Designing a minibinder for a GIN domain-containing protein

The site on this GIN domain-containing protein from Zobellia roscoffensis mixes hydrophobic side chains with charged ones and exposed backbone. A binder has to cover the greasy patches while replacing the hydrogen bonds that polar groups would otherwise make with water. All structures and binding effects here are computed estimates, and only experiment could confirm them.

Target sequence: MRTDLGNVKMYKNATAILEGTTYELYANLFENSKLKSEKLEAEAVYLTIEESATADVHPTKTIQLTSSGSARTHLYGEAKVEILDFLDTSELHKEK

Starting binder, 80 residues: DEASREAVLKLAEAFFQMLQEKFDEITMTSSQSDGVRIIKIIAEDDDGNEARVWIRVVNGIVRVKLESEDEDLEFEFPVN

The two are predicted to dock like this:
């Protein structure tokens, strides 16, 4: 059994590209950070995204979203969505 | 105000999940008008059919508008 836990915290103008598979992905994005993880299949995604950050994520079972500011989240896959907060001018996009 | 926030989020979550089953692309946005939070959901399928949902809470009343090419529905109910 493989237990891969992704934990990402991003600030300023950071950009990260993640690929592969994991059971859980915890991501906290702030400022102008960009997470490009559409090729990382994560069973459960726990995303906190704020300010002007952008995240591309591929949850295969669940995503829990806390969003504020003008943050933009792009979902790849057909996971169950739980929205804990969706403030200001947040955006959530389901991609084809 | 906590109950109002929870009601809006739970409804937004439910509509998003329901629309995921029938539409290919969904955009959900949050905004504020006169201190009232509005969540708007726009869904589109491959044929160009659209559904639009607006959710807001005003004075403890949840108001929902659903608009599509075939029908427009509005309903409201108290929080709780």
């Amino acid at each position: 059994m493989r237990t891969d836990l992704g934990n990402v915290k991003m600030y300023k103008n950071a950009t990260a590209i993640l690929e592969g598979t994991t059971y859980e992905l915890y991501a906290n994005l702030f400022e102008n950070s960009k997470l490009k993880s559409e090729k990382l299949e994560a069973e459960a995604v726990y995303l906190t995204i704020e300010e002007s950050a952008t995240a591309d994520v591929h949850p295969t079972k669940t995503i829990q979203l806390t969003s504020s500011g003008s943050a933009r989240t792009h979902l790849y896959g057909e996971a169950k969505v739980e929205i804990l907060d969706f403030l200001d001018t947040s955006e959530l996009h389901k991609e084809k | 105000d906590e109950a109002s926030r929870e009601a809006v989020l739970k409804l937004a979550e439910a509509f998003f999940q329901m629309l995921q089953e029938k539409f290919d692309e969904i955009t959900m946005t949050s905004s504020q008008s006169d201190g009232v939070r509005i969540i708007k959901i726009i869904a589109e399928d491959d044929d160009g059919n659209e559904a639009r949902v607006w959710i807001r809470v005003v004075n403890g009343i949840v108001r929902v508008k659903l608009e599509s090419e075939d029908e427009d529905l509005e309903f409201e109910f108290p929080v709780n």

The starting design, our initial baseline, lays its first helix along target residues 80 to 85 and pairs its first strand with target residues 90 to 94. Mutations always refer to the binder.

Round 1. Glu13Gln, Gln17Tyr and Met28Tyr are likely a setback. No reliable bound structure emerges. In the baseline, helix residues Glu13 and Gln17 hydrogen-bond to the target backbone, while Met28, on the first strand, nestles against target Ile83, Phe86 and Leu92. A rigid tyrosine may fit poorly there, but any of these mutations could be responsible.

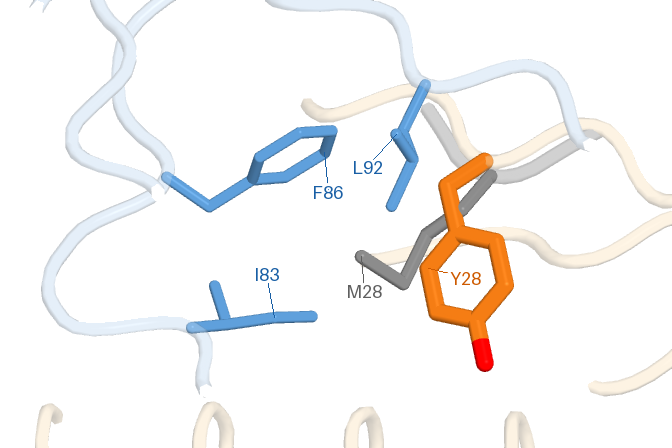
Met28Tyr beside target Ile83, Phe86 and Leu92, with the old side chain gray, the new one orange and target residues blue. Each close-up shows one of several predicted models, with close polar atoms joined by dashes; the text follows the consensus of the predictions, so the two can differ.

Round 2. As for Gln17Asn, the binder is predicted to bind better. The shorter amide keeps its hydrogen bond to the backbone of target Val81 and leans on that residue instead of Lys80. Binder Leu9 gains contact with target Phe86, though binder Arg5 and Asp24 lose hydrogen bonds. The helix may simply seat better, and this becomes the baseline.

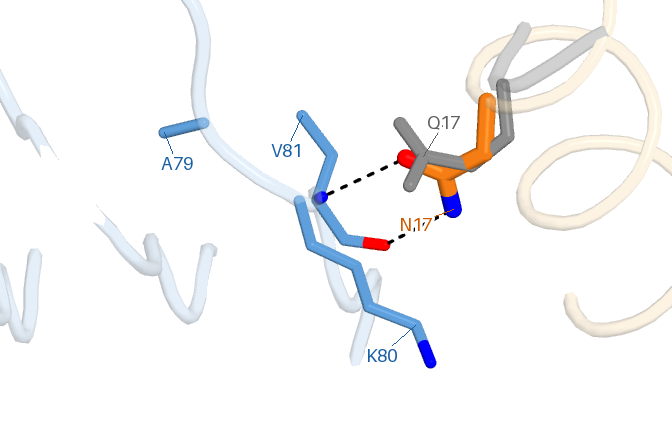
Gln17Asn with target Ala79, Lys80 and Val81.

Round 3. Leu9Glu, Ile26Pro, Thr27Ile and Ser31Ile come out as strongly affinity-reducing in the prediction. Glu9 reaches the backbone of target Phe86 but puts a negative charge beside target Asp85. Pro26 keeps a backbone bond to target Lys94, yet proline generally suits strands poorly. Binder Asp46 also loses its salt bridge to target Lys96. Repulsion and strain are both plausible causes.

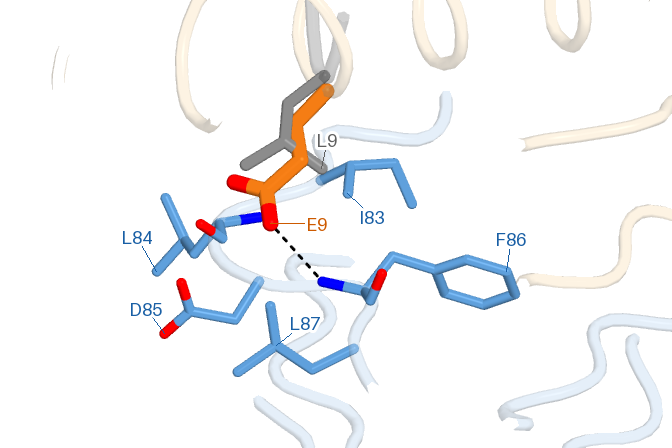
Leu9Glu with target residues Ile83 through Leu87.

Round 4. According to the structural model, Leu9Asn, Thr27Ile and Glu76Gln increase binding. Where leucine only rested against the target, Asn9 hydrogen-bonds to Asp85 and the Leu84 backbone and touches Ile83. A neutral amide can engage that acid without repelling it, which probably helps, although no mutation is isolated. Ile27 gives up a hydrogen bond to target His93 but still lies against it, and Gln76 makes no lasting contact. All are carried forward.

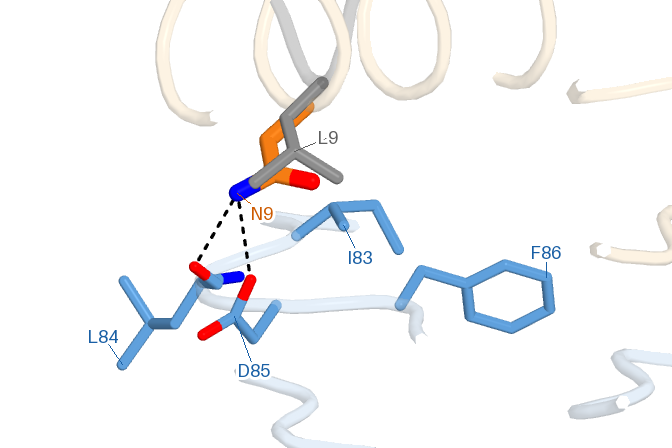
Leu9Asn with target Ile83, Leu84, Asp85 and Phe86.

Round 5. Glu13Asn, Phe23Ile and Ile27Gln are predicted to be very unfavorable for binding. Asn13 still bonds to the backbone of target Ile83, loop residue 23 still grazes target Lys94, and Gln27 still meets target His93. Binder Asp24 now sits near the like charge of target Glu78, but the contacts hardly explain so large a loss.

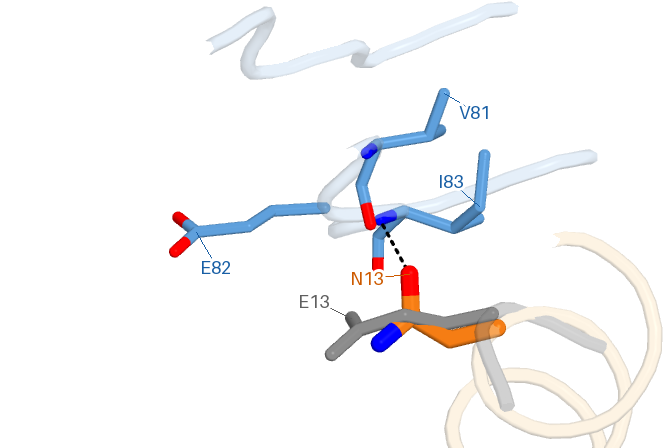
Glu13Asn with target Val81, Glu82 and Ile83.

Round 6. Asn9His, Glu13Gln, Phe16His and Ile39Phe leave a much weaker binder in the model. His9 bonds to the target backbone but no longer to the Asp85 side chain. On the helix, Phe16 covered target Leu75, Val81 and Leu92, whereas the smaller, polar histidine reaches only Val81. Phe39, on the second strand, still meets target Phe86, but nearby binder Arg37 lets go of Phe86 and Leu87. Poorer hydrophobic cover is a reasonable suspect.

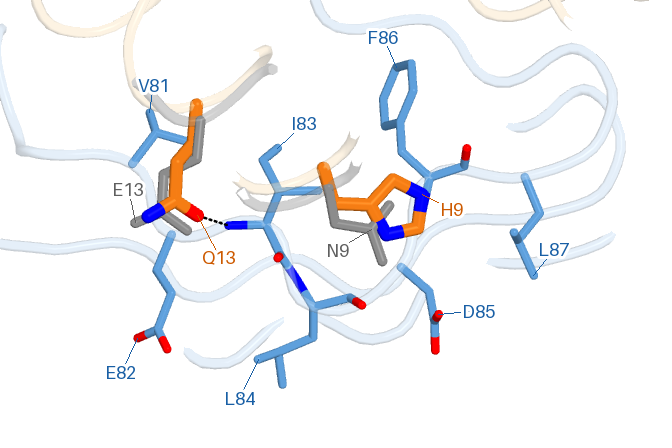
Asn9His and Glu13Gln with target residues Val81 through Leu87.

Round 7. Lys10Gln is likely a wash. This helix lysine only brushes target Glu82, and glutamine makes no persistent contact, so the opposite charges apparently contributed little. The baseline keeps Lys10.

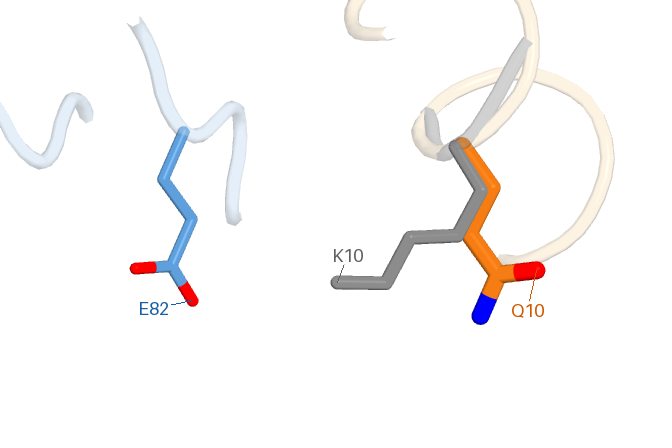
Lys10Gln with target Glu82.

Round 8. With Glu13Ile, the binder ends up binding far worse in the prediction. Isoleucine still touches target Ile83 but cannot hydrogen-bond to its backbone, and contact with target Glu82 disappears. Binder Asn9, a helical turn away, also loses its hold on target Ile83 and Asp85. Because this mutation stands alone, it suggests that Glu13 helps anchor the whole stretch of helix.

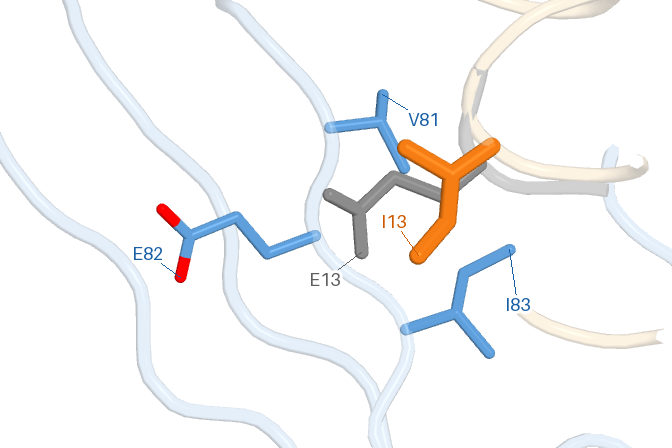
Glu13Ile with target Val81, Glu82 and Ile83.

Round 9. Gln20Met, Asp24Pro, Ile42Val and Val57Ala are computed to be affinity-enhancing. Met20, on the helix, trades a hydrogen bond to the backbone of target Ala79 for contact with Val81, while staying against Lys94. Its flexible, nonpolar chain should suit both the valine and the lysine's hydrocarbon stem. Pro24 exchanges contact with target Lys96 for a backbone bond to Lys94, perhaps stiffening the loop. Residues 42 and 57 stay off the interface. The credit cannot be divided, and the whole set enters the baseline.

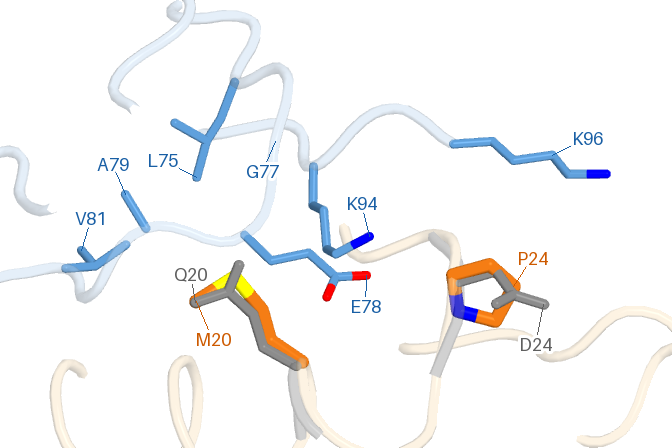
Gln20Met and Asp24Pro with target residues including Ala79, Val81, Lys94 and Lys96.

Round 10. The model has Met20Glu, Ile26Val and Thr29Ser decreasing binding sharply. Glu20 makes a backbone bond to target Lys94 but no salt bridge, and it abandons Val81. Binder Pro24 loses its own bond to Lys94. Val26 preserves the strand pairing, while Ser29 only skims target Glu91, where threonine sat snugly. Reduced packing may account for the loss.

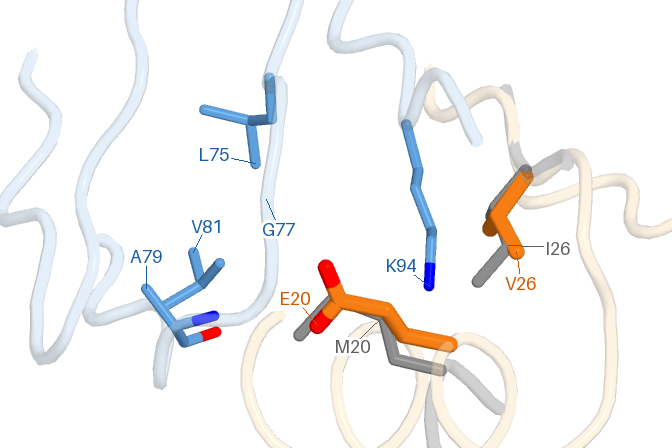
Met20Glu and Ile26Val with target residues including Val81 and Lys94.

Round 11. Glu13Leu, Phe16Tyr, Met20Leu and Asp46Asn are expected to be highly unfavorable for binding. The complex cannot be modelled with confidence. Leucine cannot make Glu13's hydrogen bond, echoing round 8, and asparagine lacks the charge that paired Asp46 with target Lys96. The changes at 16 and 20 could also disturb packing around target Val81.

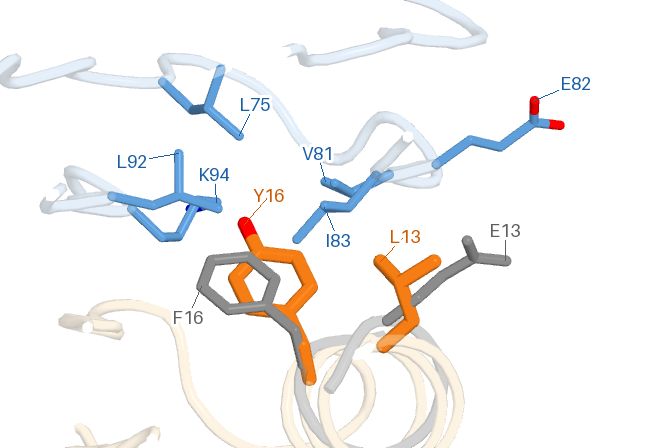
Phe16Tyr and Glu13Leu with target residues including Val81, Ile83 and Leu92.

Round 12. Pro24Val, Glu25Asp and Ile26Phe leave the binder much weaker by prediction. Val24 loses the backbone bond to target Lys94, and the shorter Asp25 no longer lies along target Lys96. Phe26 keeps its strand pairing, but the binder shifts, breaking the links from Asn9, Met20 and Asp46 to target Asp85, Val81 and Lys96, respectively. This loop-to-strand junction seems to influence the seating of the entire binder.

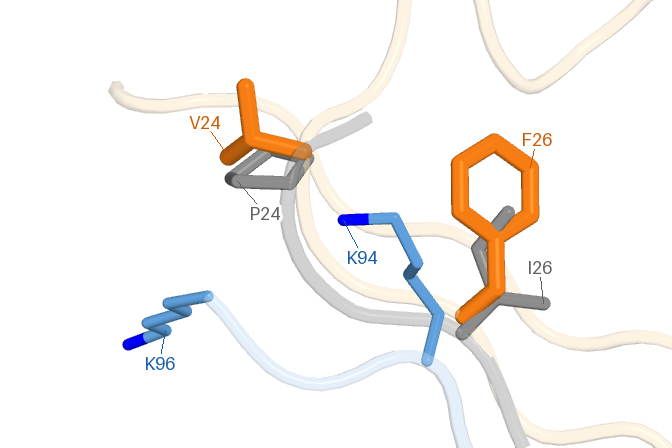
Ile26Phe and Pro24Val with target Lys94 and Lys96.

Round 13. Asn9Leu, Asn17Gln and Met20Gln are likely a major setback. No trustworthy docked arrangement results. These mutations restore the starting residues, giving up Asn9's hydrogen bonds and the packing of Asn17 and Met20 on target Val81. That fits the earlier gains, though it does not explain why docking now becomes so uncertain.

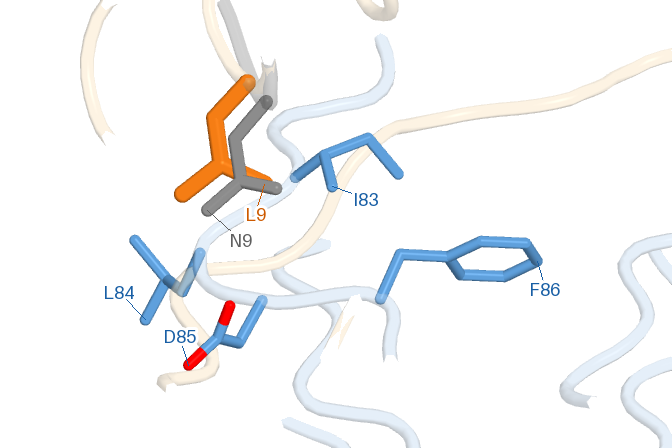
Asn9Leu laid onto the earlier design's pose, with target residues Ile83 through Phe86.

Round 14. As for Asn9Ala, Glu13Asp, Ile26Val and Met28Ile, predicted binding ends up far worse. Again the binder's placement is unresolved. Alanine cannot supply Asn9's hydrogen bonds, aspartate may fall short of the target Ile83 backbone, and branched isoleucine may not reach as methionine does among target Ile83, Phe86 and Leu92.

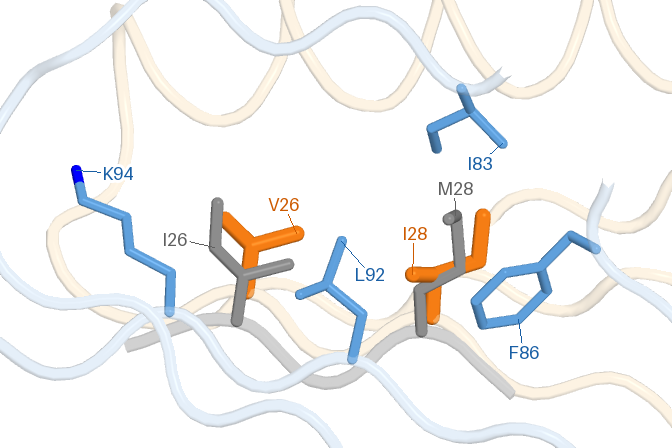
Met28Ile and Ile26Val with target Ile83, Phe86, Leu92 and Lys94.

Round 15. Phe16Met, Phe23Leu, Glu25Asp and Arg37Leu register as strongly affinity-reducing in the model. Met16 retains target Leu92 but loses Val81 and Lys94, suggesting that the broad ring matters. Leu37 still touches target Leu87 but cannot bond to the Phe86 backbone. Residues 23 and 25 withdraw from the target's lysines, and binder Arg5 loses its salt bridge to target Asp85. New backbone bonds near binder Ser30 apparently do not compensate.

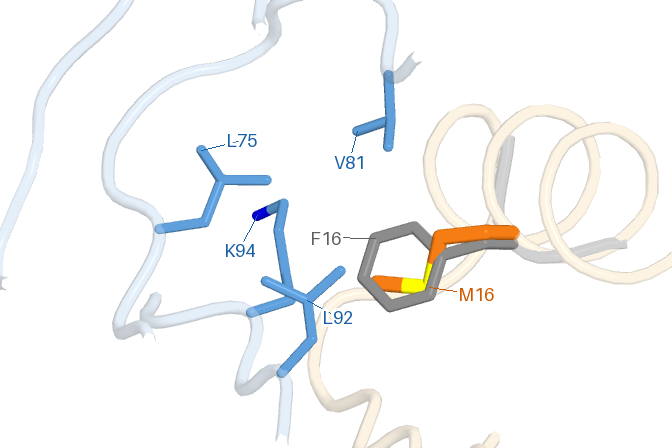
Phe16Met with target Leu75, Val81, Leu92 and Lys94.

Round 16. According to the model, Glu13Lys, Ile26Ala and Asp46Ser greatly decrease binding. Lys13 gains a salt bridge to target Glu82 but forfeits the Ile83 backbone bond. Ala26 keeps the strand pairing without packing on target Lys94, and Ser46 releases target Lys96. The new charge pair seems a poor exchange for these losses.

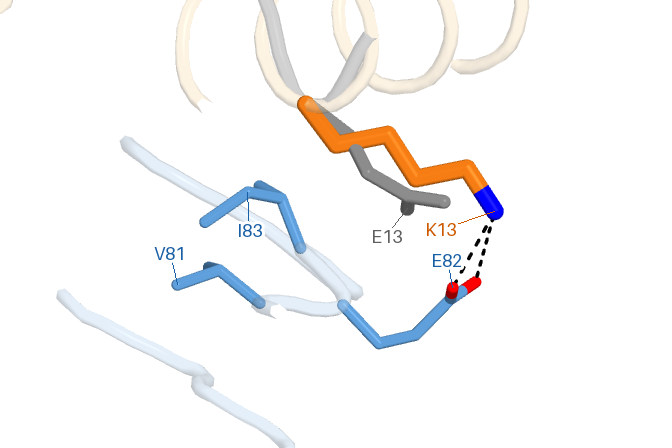
Glu13Lys with target Val81, Glu82 and Ile83.

The best design is the round 9 baseline, which combines the mutations of rounds 2, 4 and 9. It is predicted to bind far better than the starting design, with a confidently modelled interface.

Final binder: DEASREAVNKLAEAFFNMLMEKFPEIIMTSSQSDGVRIIKIVAEDDDGNEARVWIRAVNGIVRVKLESEDEDLEFQFPVN

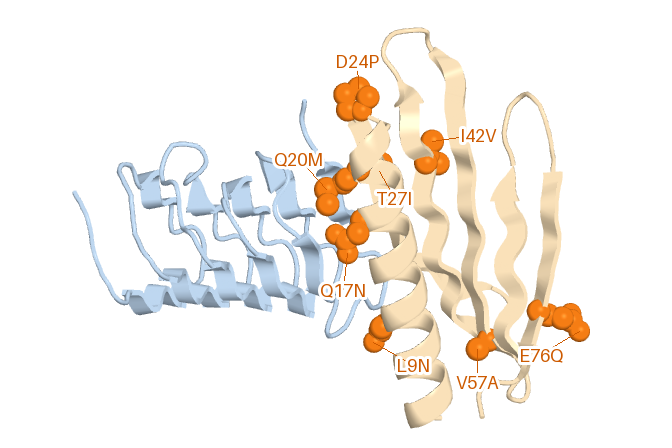
The final complex, with the target pale blue, the binder pale orange and side chains that differ from the start as orange spheres.

Along the binder's helix, the predictions favor short neutral amides at 9 and 17 and glutamate at 13, all hydrogen-bonding to the target backbone between Val81 and Leu84. They favor phenylalanine at 16 and methionine at 20 and 28 to cover target Val81, Ile83, Phe86 and Leu92. Binder residues 26 to 30 should stay paired with the target strand, with Pro24 leading in and Ile26 against target Lys94. At the edges, binder Arg5 and Asp46 complement target Asp85 and Lys96, and Arg37 bonds to the Phe86 backbone.

The predictions argue against a hydrophobic residue at 13, an acid at 9 or 20, and smaller side chains at 16 or 26. Only the first of these was tested alone, so the others remain inferences from grouped mutations.